# A helical minibinder on a copper-binding bundle

The surface this binder covered was a long, mostly helical strip on a four-helix bundle copper-binding protein from Pseudomonas. Alanines, valines and leucines made much of it nonpolar, with glutamates, glutamines and an arginine set among them.

Target sequence: MERYKYLDSITAYNSCASACEHCASVCLTEKKAECFRCIQLCRDCADLCRLTATLMLRDSDYAAVASQLCRVACLACAEECALHASAHCQECARSCQVCAEEPSLEQV

Starting binder: GVEELERQIRVTRLRLRWRRHKMAALREVYRMLSEMTGDEEVRAALREQLEEAEREYREGQRALRRELRELIRAYRRAQ

Structure prediction before any mutation:
């Protein structure tokens, strides 16, 4: 059986979502005002990554626009997380950068 | 120190690139949404929102370029 052509992208979206959820959870336990923006962006990014992966599997008419919106969210999250020295924020920033570099559906 | 300035320069260059890619992706979102609607009032609202995002983008890029120049000057003085 041939590999589904978006499997690597779906894996990257799911990995990014997991990293963002973890980052948001750790930031919540720290209860610092400087982490609030990171929490917001990580939660939004995780939601959009999961939604995009779901729409891609479904061949939804909305998958292409969702992937571009997800890219916007990933890059905003990467920028914010890179400002924080903690290991989970740096890992989140790297995961978001990788996810933002995935080919869009219009490139197929 | 010199090492911290180098790090700040690298981060600022990454932010300039990431903001550029983010704006490119946002333009595609507005383009796709505009193509999906037949309602000209919605299309006009999307154009207005994109224009505001373009202004914010240009202002942010100018500010980061100024910051980068200042960092590079400070780095050169510290050598």

The binder's first helix lay along the strip. At one end, its Arg15, Trp18, Arg19 and Lys22 gathered around the target's Glu79. Its middle crossed the target's Leu75 and Val72, and at the far end its Met32, Leu33 and Met36 met the target's Val65.

Each round applied script-chosen edits to the best binder so far, called the reference. All structures and outcomes here were computed, and none was measured in an experiment. Target residues are identified as such; all others belong to the binder.

## Around the target's Glu79

Round 1 combined Arg15Asn, Arg17Gln and Glu28Phe, and the modelled interaction got weaker. Arg15 had formed a salt bridge with the target's Glu79, which a short, neutral asparagine cannot reproduce. That was a plausible cost, but the variant could not be placed reliably on the target, so its new contacts were unknown.

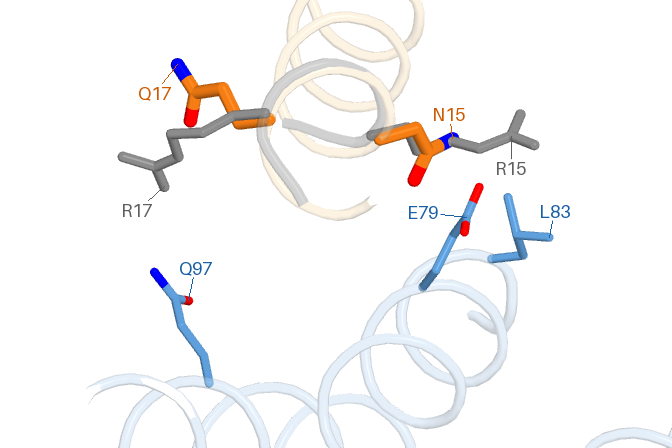
Arg15Asn and Arg17Gln overlaid on the reference pose near target Glu79, Leu83 and Gln97, with old side chains gray, new ones orange and target residues blue. Each close-up shows one of several predicted models, with close polar atoms joined by dashes; some don't hold up in repeat predictions, and the text doesn't count them.

With Trp18Tyr, Ala25Val and Glu28Arg, the design in round 2 was expected to be a weaker binder. Trp18 had covered the target's Leu75, Ala78, Glu79, Ala82 and Gln97, while Ala25 sat against the target's Arg71. No dependable pose emerged to show whether the smaller ring, the bulkier valine or the reversed charge was responsible.

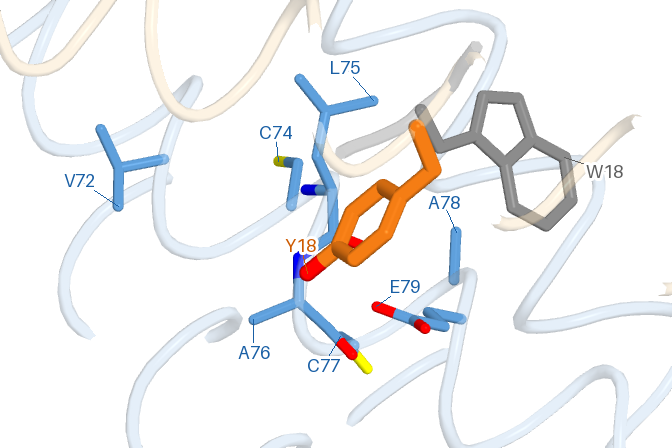
Trp18Tyr superimposed on the reference pose beside target Leu75, Ala78 and Glu79.

Round 3 tried Trp18Val and Leu33Ile, which weakened the modelled interaction. Leu33 had rested against the target's Val65, far from the tryptophan's patch. Both replacements branch close to the backbone and may have fitted the helix less comfortably, though the variant's position was too uncertain to tell.

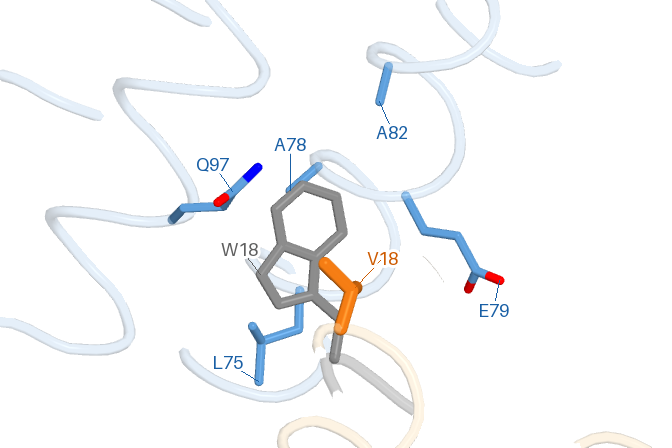
Trp18Val with target Leu75, Ala78, Glu79, Ala82 and Gln97.

Arg15Tyr and Ala25Tyr, in round 4, gave a weaker predicted binder. One edit removed a positive charge facing the target's Glu79, and the other put a large ring where a methyl group had met the target's Arg71. Lost attraction and crowding were both possible, with no trustworthy pose to separate them.

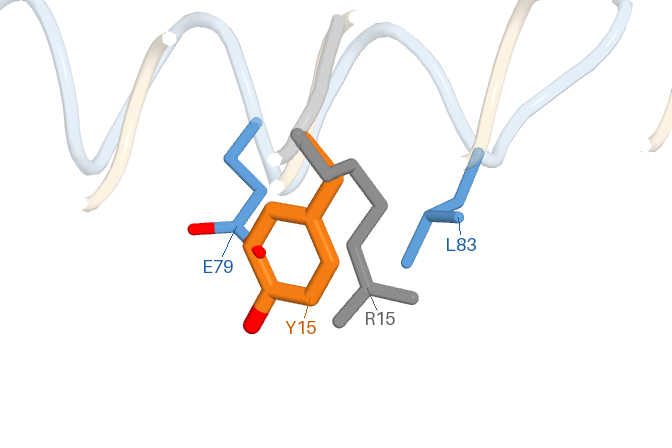
Arg15Tyr laid over the reference pose near target Glu79 and Leu83.

In round 5, Val11Leu and Lys22Arg made the modelled interaction much stronger. Val11 had made no lasting contact, whereas the longer leucine just reached the target's Ala82 and Leu83. Arg22 kept the lysine's contacts with the target's Val72, Leu75 and Ala76 and its salt bridge to the target's Glu79, which Arg19 now also bridged. Arginine's broad charged tip may have organized this cluster better, but the leucine could also have contributed. Both edits entered the reference.

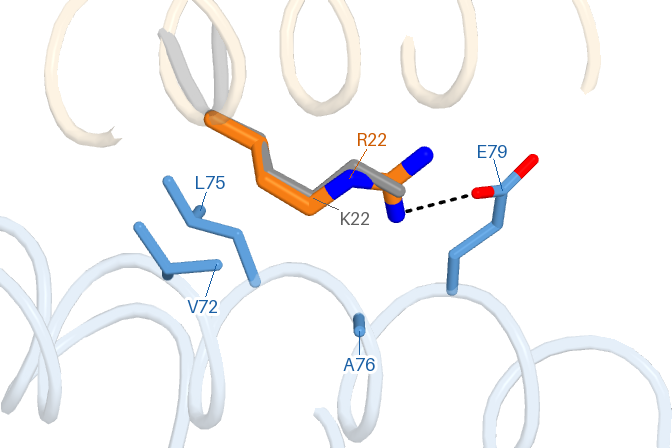
Lys22Arg among target Val72, Leu75, Ala76 and Glu79.

Round 6 paired Leu11Asn with Leu26Ala, and the result was expected to be a much weaker binder. Leu26 had leaned on the target's Val72, and Leu11 had grazed a nonpolar patch. Shortening one and making the other polar probably gave up hydrophobic contact, although the prediction settled on no clear arrangement.

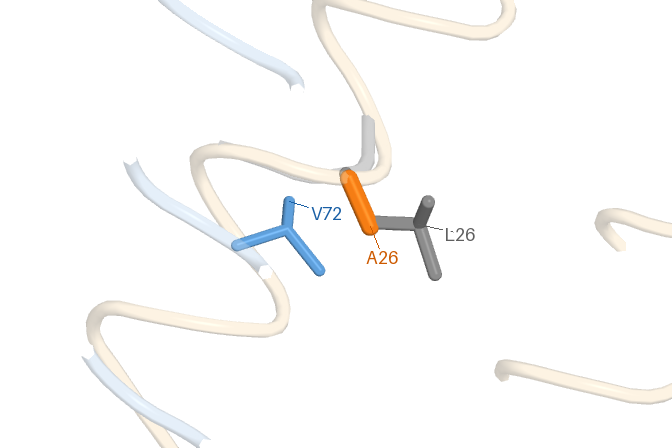
Leu26Ala opposite target Val72.

After Arg15Lys and Arg17Gln in round 7, the modelled interaction became far weaker. Arg15 had lain against the target's Leu83 while bridging to its Glu79, and Arg17 had only brushed the target's Gln97. The variant had no reliable placement. Keeping a positive charge at position 15 was therefore not enough, at least with Arg17 also replaced.

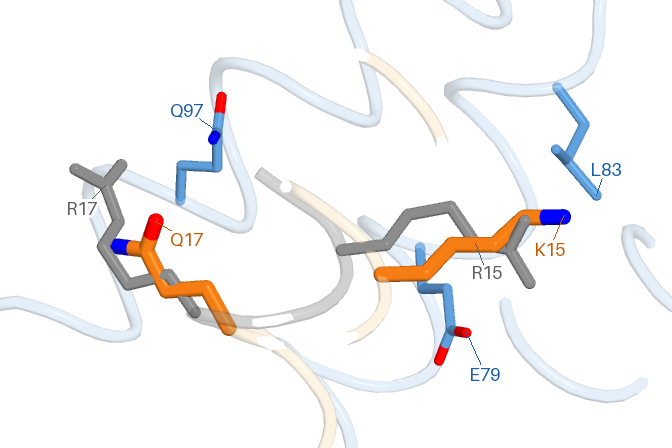
Arg15Lys and Arg17Gln near target Glu79, Leu83 and Gln97.

## The middle of the strip and the binder's second helix

Round 8 introduced His21Met and Glu67Arg, and the design was expected to be a stronger binder. His21 had hardly reached the target's Leu75, but methionine settled against it, a natural match of flexible and branched nonpolar side chains. Position 67, on the second helix, had no persistent target contact before or after. Methionine offered the more visible explanation, though the charge reversal could not be excluded. Both edits were carried forward.

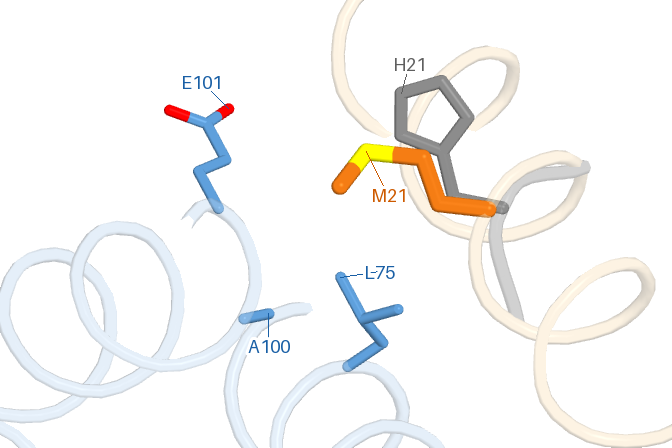
His21Met beside target Leu75, Ala100 and Glu101.

Arg43Ala and Glu59Arg left the modelled interaction about the same in round 9. Both positions lay on the second helix, and neither engaged the target steadily with its old or new side chain. The reference stayed as it was.

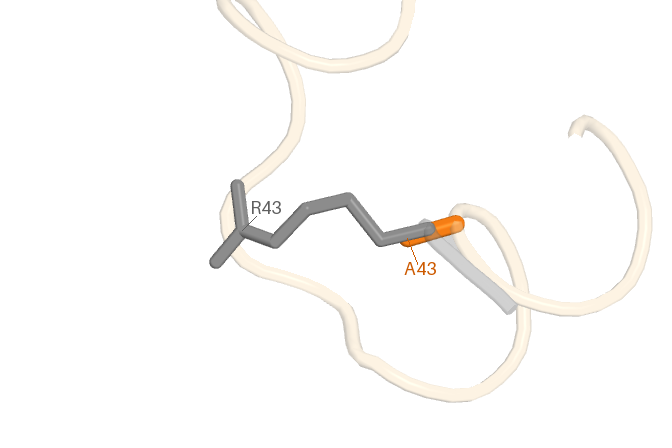
Arg43Ala, with no target residue near enough to draw.

Round 10 brought Leu26Gln and Glu28Phe, and the modelled interaction weakened sharply. Gln26 still met the target's Val72, but offered a polar amide to a nonpolar partner. Phe28 kept the glutamate's contact with the target's Gln68 and spread onto its Val65 and Glu106. Meanwhile Arg19 lost the target's Glu79, and Met32 lost the target's Ala64, suggesting that the local gains came with a poorer fit along the helix.

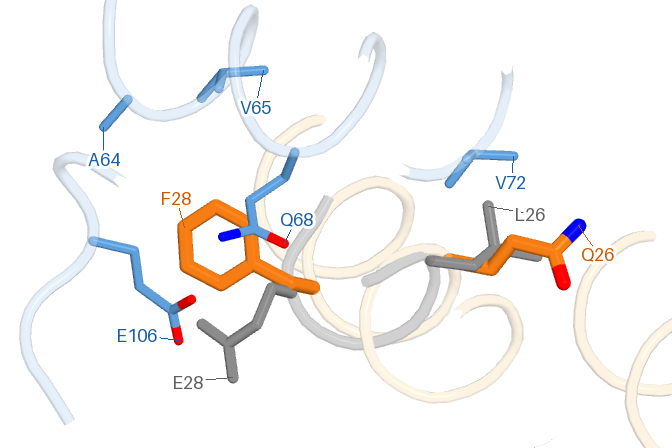
Glu28Phe and Leu26Gln with target Val65, Gln68, Val72 and Glu106.

Trp18Leu, Met21Arg and Arg43His, tested in round 11, were expected to leave binding essentially unchanged. Leu18 held the target's Ala78, Glu79 and Gln97 but released its Leu75 and Ala82. Arg21 still touched that leucine, and His43 made no stable contact. Leu11 drew closer to the target's Ala82 and Leu83, and Met32 reached the target's Gln68. These gains may have been offset by lost salt bridges, from Arg17 to the target's Glu101 and from Arg19 to its Glu79. The variant was not kept.

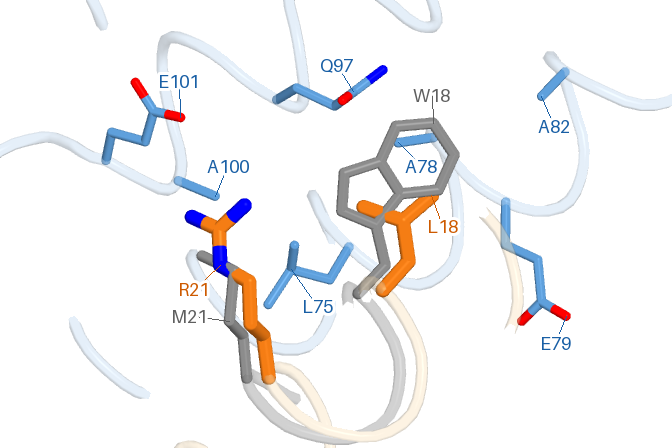
Trp18Leu and Met21Arg near target Leu75, Ala78, Glu79, Gln97 and Glu101.

## The two ends of the strip

In round 12, Leu11Phe, Arg19His and Glu28Tyr produced a far weaker predicted binder. Phe11 lay against the target's Ala82 and Leu83, His19 replaced a salt bridge to the target's Glu79 with a hydrogen bond, and Tyr28 touched the target's Gln68 and Glu106. However, Arg22 lost its bridge to the target's Glu79 and its contact with the target's Ala76, while Met32 left the target's Ala64. Disruption of the charged cluster was a likely contributor.

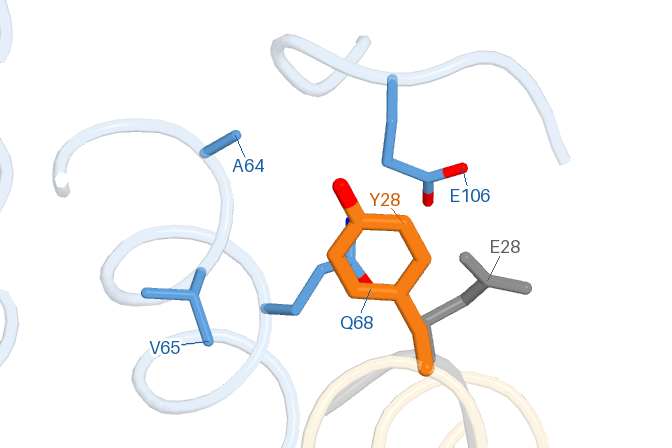
Glu28Tyr beside target Ala64, Val65, Gln68 and Glu106.

Round 13 made Val29Asn, Met32Ile and Leu33Gln together, and the modelled interaction got much weaker. Val29 had covered the target's Gln68 and Leu69, with Met32 and Leu33 closing around the target's Val65. The variant could not be positioned with confidence, but amides would presumably suit this largely greasy patch poorly.

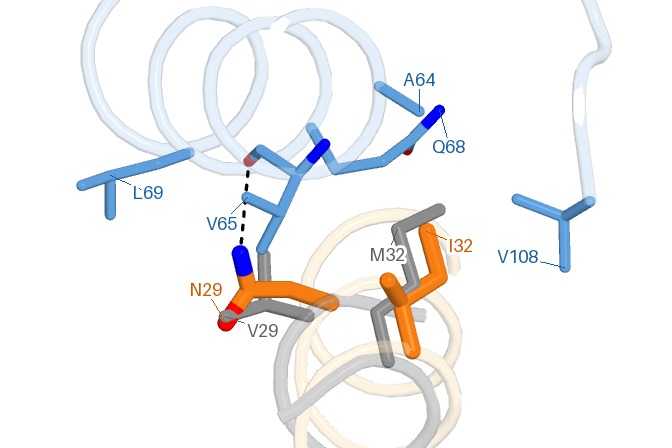
Met32Ile and Val29Asn facing target Ala64, Val65, Gln68 and Leu69.

The design carrying Arg15Tyr and Leu33Tyr in round 14 was expected to bind far more weakly. As in round 4, tyrosine removed a charged partner of the target's Glu79, and this time a second ring replaced the leucine beside the target's Val65. Without a credible pose, the two effects could not be untangled.

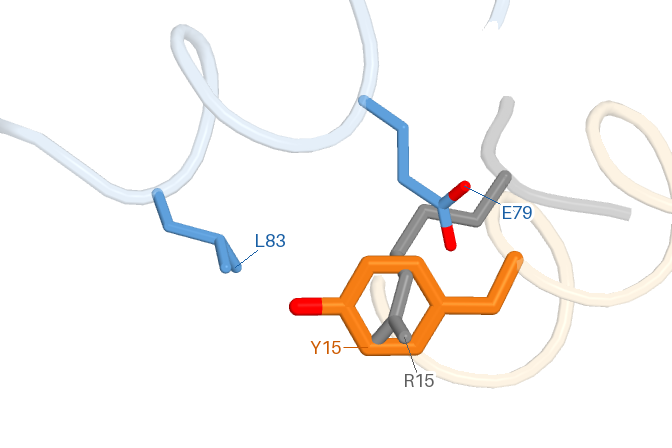
Arg15Tyr next to target Glu79 and Leu83.

Leu11Met, Glu28Tyr and Leu33Val greatly weakened the modelled interaction in round 15. Met11 touched the target's Ala82, while the shorter Val33 fell away from the target's Val65, which Val29 now reached. Arg19 lost its salt bridge. Tyr28 extended to the target's Glu106, and Met32 parted from the target's Ala64, as in rounds 10 and 12. That repetition suggested that a ring at position 28 disturbed this end of the interface.

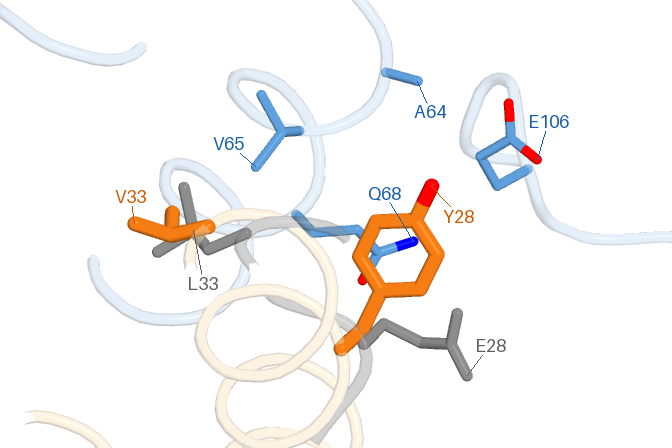
Glu28Tyr and Leu33Val with target Ala64, Val65, Gln68 and Glu106.

Round 16 tested Arg19Ser and Met32Ile, giving a weaker predicted binder. Ile32 preserved the contacts with the target's Ala64 and Val65, although Met36 slipped off the latter. Ser19 scarcely reached the target's Glu79, and Arg15 lost its hold on that residue too, salt bridge included. The arginines there may have depended on one another for positioning.

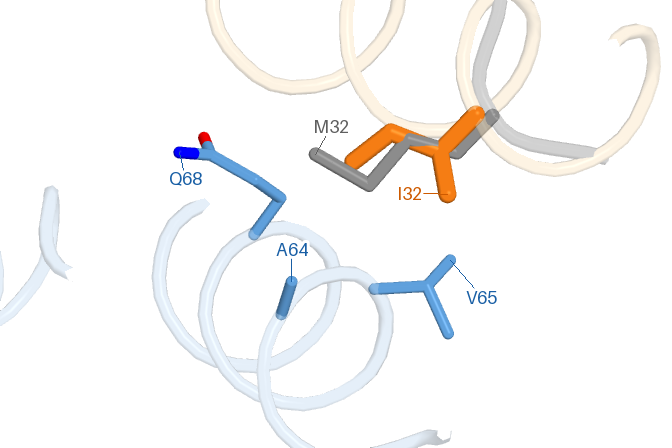
Met32Ile near target Ala64, Val65 and Gln68.

## The target's glutamates and their nonpolar neighbors

With Arg15Thr and Arg17Ala in round 17, the modelled interaction was much weaker. In the reference, these arginines had formed salt bridges with the target's Glu79 and Glu101, respectively. Neither small, neutral replacement could supply that attraction, which may explain why no well-defined complex was predicted.

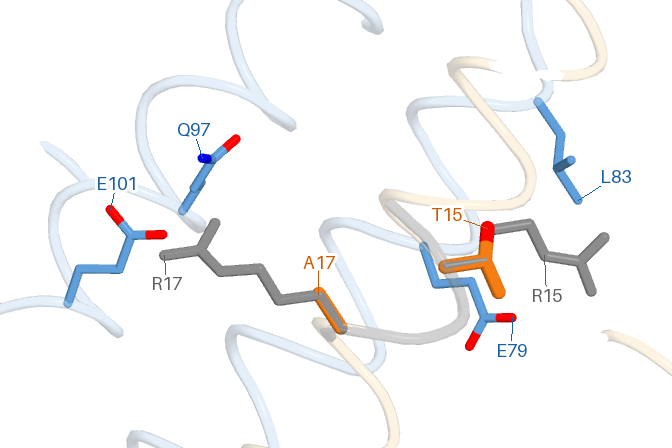
Arg15Thr and Arg17Ala overlaid on the reference pose near target Glu79, Leu83, Gln97 and Glu101.

Round 18 combined Arg10Ala, Trp18Leu and Gly38Asp, and the modelled interaction got stronger. As in round 11, Leu18 sat against the target's Ala78, Glu79 and Gln97, Leu11 settled onto its Ala82 and Leu83, Met32 gained its Gln68, and Arg19 gave up a salt bridge. This time Met21 was present and Arg17 kept its bridge to the target's Glu101, perhaps letting the new packing pay off. Position 10 and loop position 38 had no steady target contact either way, so contacts did not explain any part they played. All three edits joined the reference.

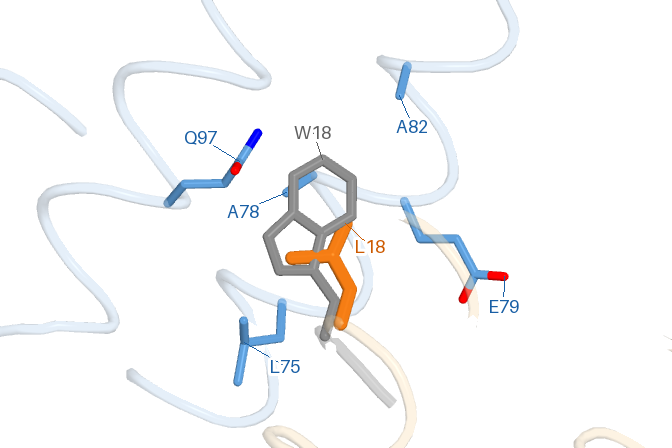
Trp18Leu among target Leu75, Ala78, Glu79, Ala82 and Gln97.

Arg19Lys, Ala25Tyr and Leu26Ala, in round 19, yielded a design expected to be a much weaker binder. The original residues had met the target's Glu79, Arg71 and Val72, respectively. Adding bulk at position 25 while removing it at 26 may have spoiled the central fit, but the pose was too uncertain to confirm this.

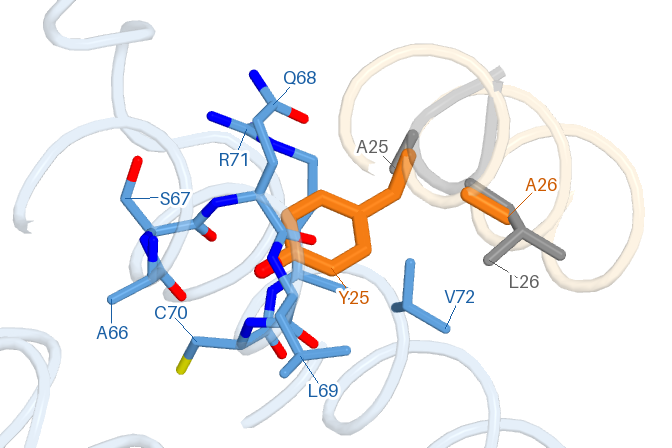
Ala25Tyr and Leu26Ala superimposed on the reference pose near target Gln68, Arg71 and Val72.

## The whole interface

The best design was the one from round 18, expected to be a much stronger binder than the start and modelled with a confident interface. It carried Arg10Ala, Val11Leu, Trp18Leu, His21Met, Lys22Arg, Gly38Asp and Glu67Arg.

Final binder: GVEELERQIALTRLRLRLRRMRMAALREVYRMLSEMTDDEEVRAALREQLEEAEREYREGQRALRRRLRELIRAYRRAQ

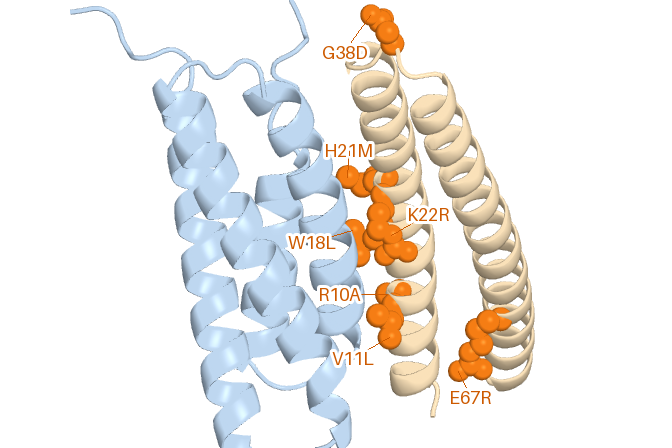
The final complex, with the target pale blue, the binder pale orange and side chains that differ from the start as orange spheres.

The predictions favored arginines at binder positions 15, 19 and 22 around the target's Glu79, with Arg17 reaching the target's Glu101. Every variant that replaced Arg15, Arg17 or Arg19 fared worse, even with lysine at 15 or 19, although Arg19's own salt bridge appeared dispensable. Because edits always came in groups, these preferences remained inferences.

Along the rest of the strip, the predictions favored medium-sized nonpolar side chains: Leu11 by the target's Ala82 and Leu83, Met21 on its Leu75, Leu26 on its Val72, and Val29, Met32, Leu33 and Met36 over the patch around its Val65. Leucine was large enough at position 18, and the best designs kept a small alanine at 25 and glutamate at 28.

The changes to avoid, by the same predictions, were stripping arginines from the charged cluster, putting polar or shorter residues on the nonpolar strip at 26, 29 or 33, and adding bulk at 25 or an aromatic ring at 28.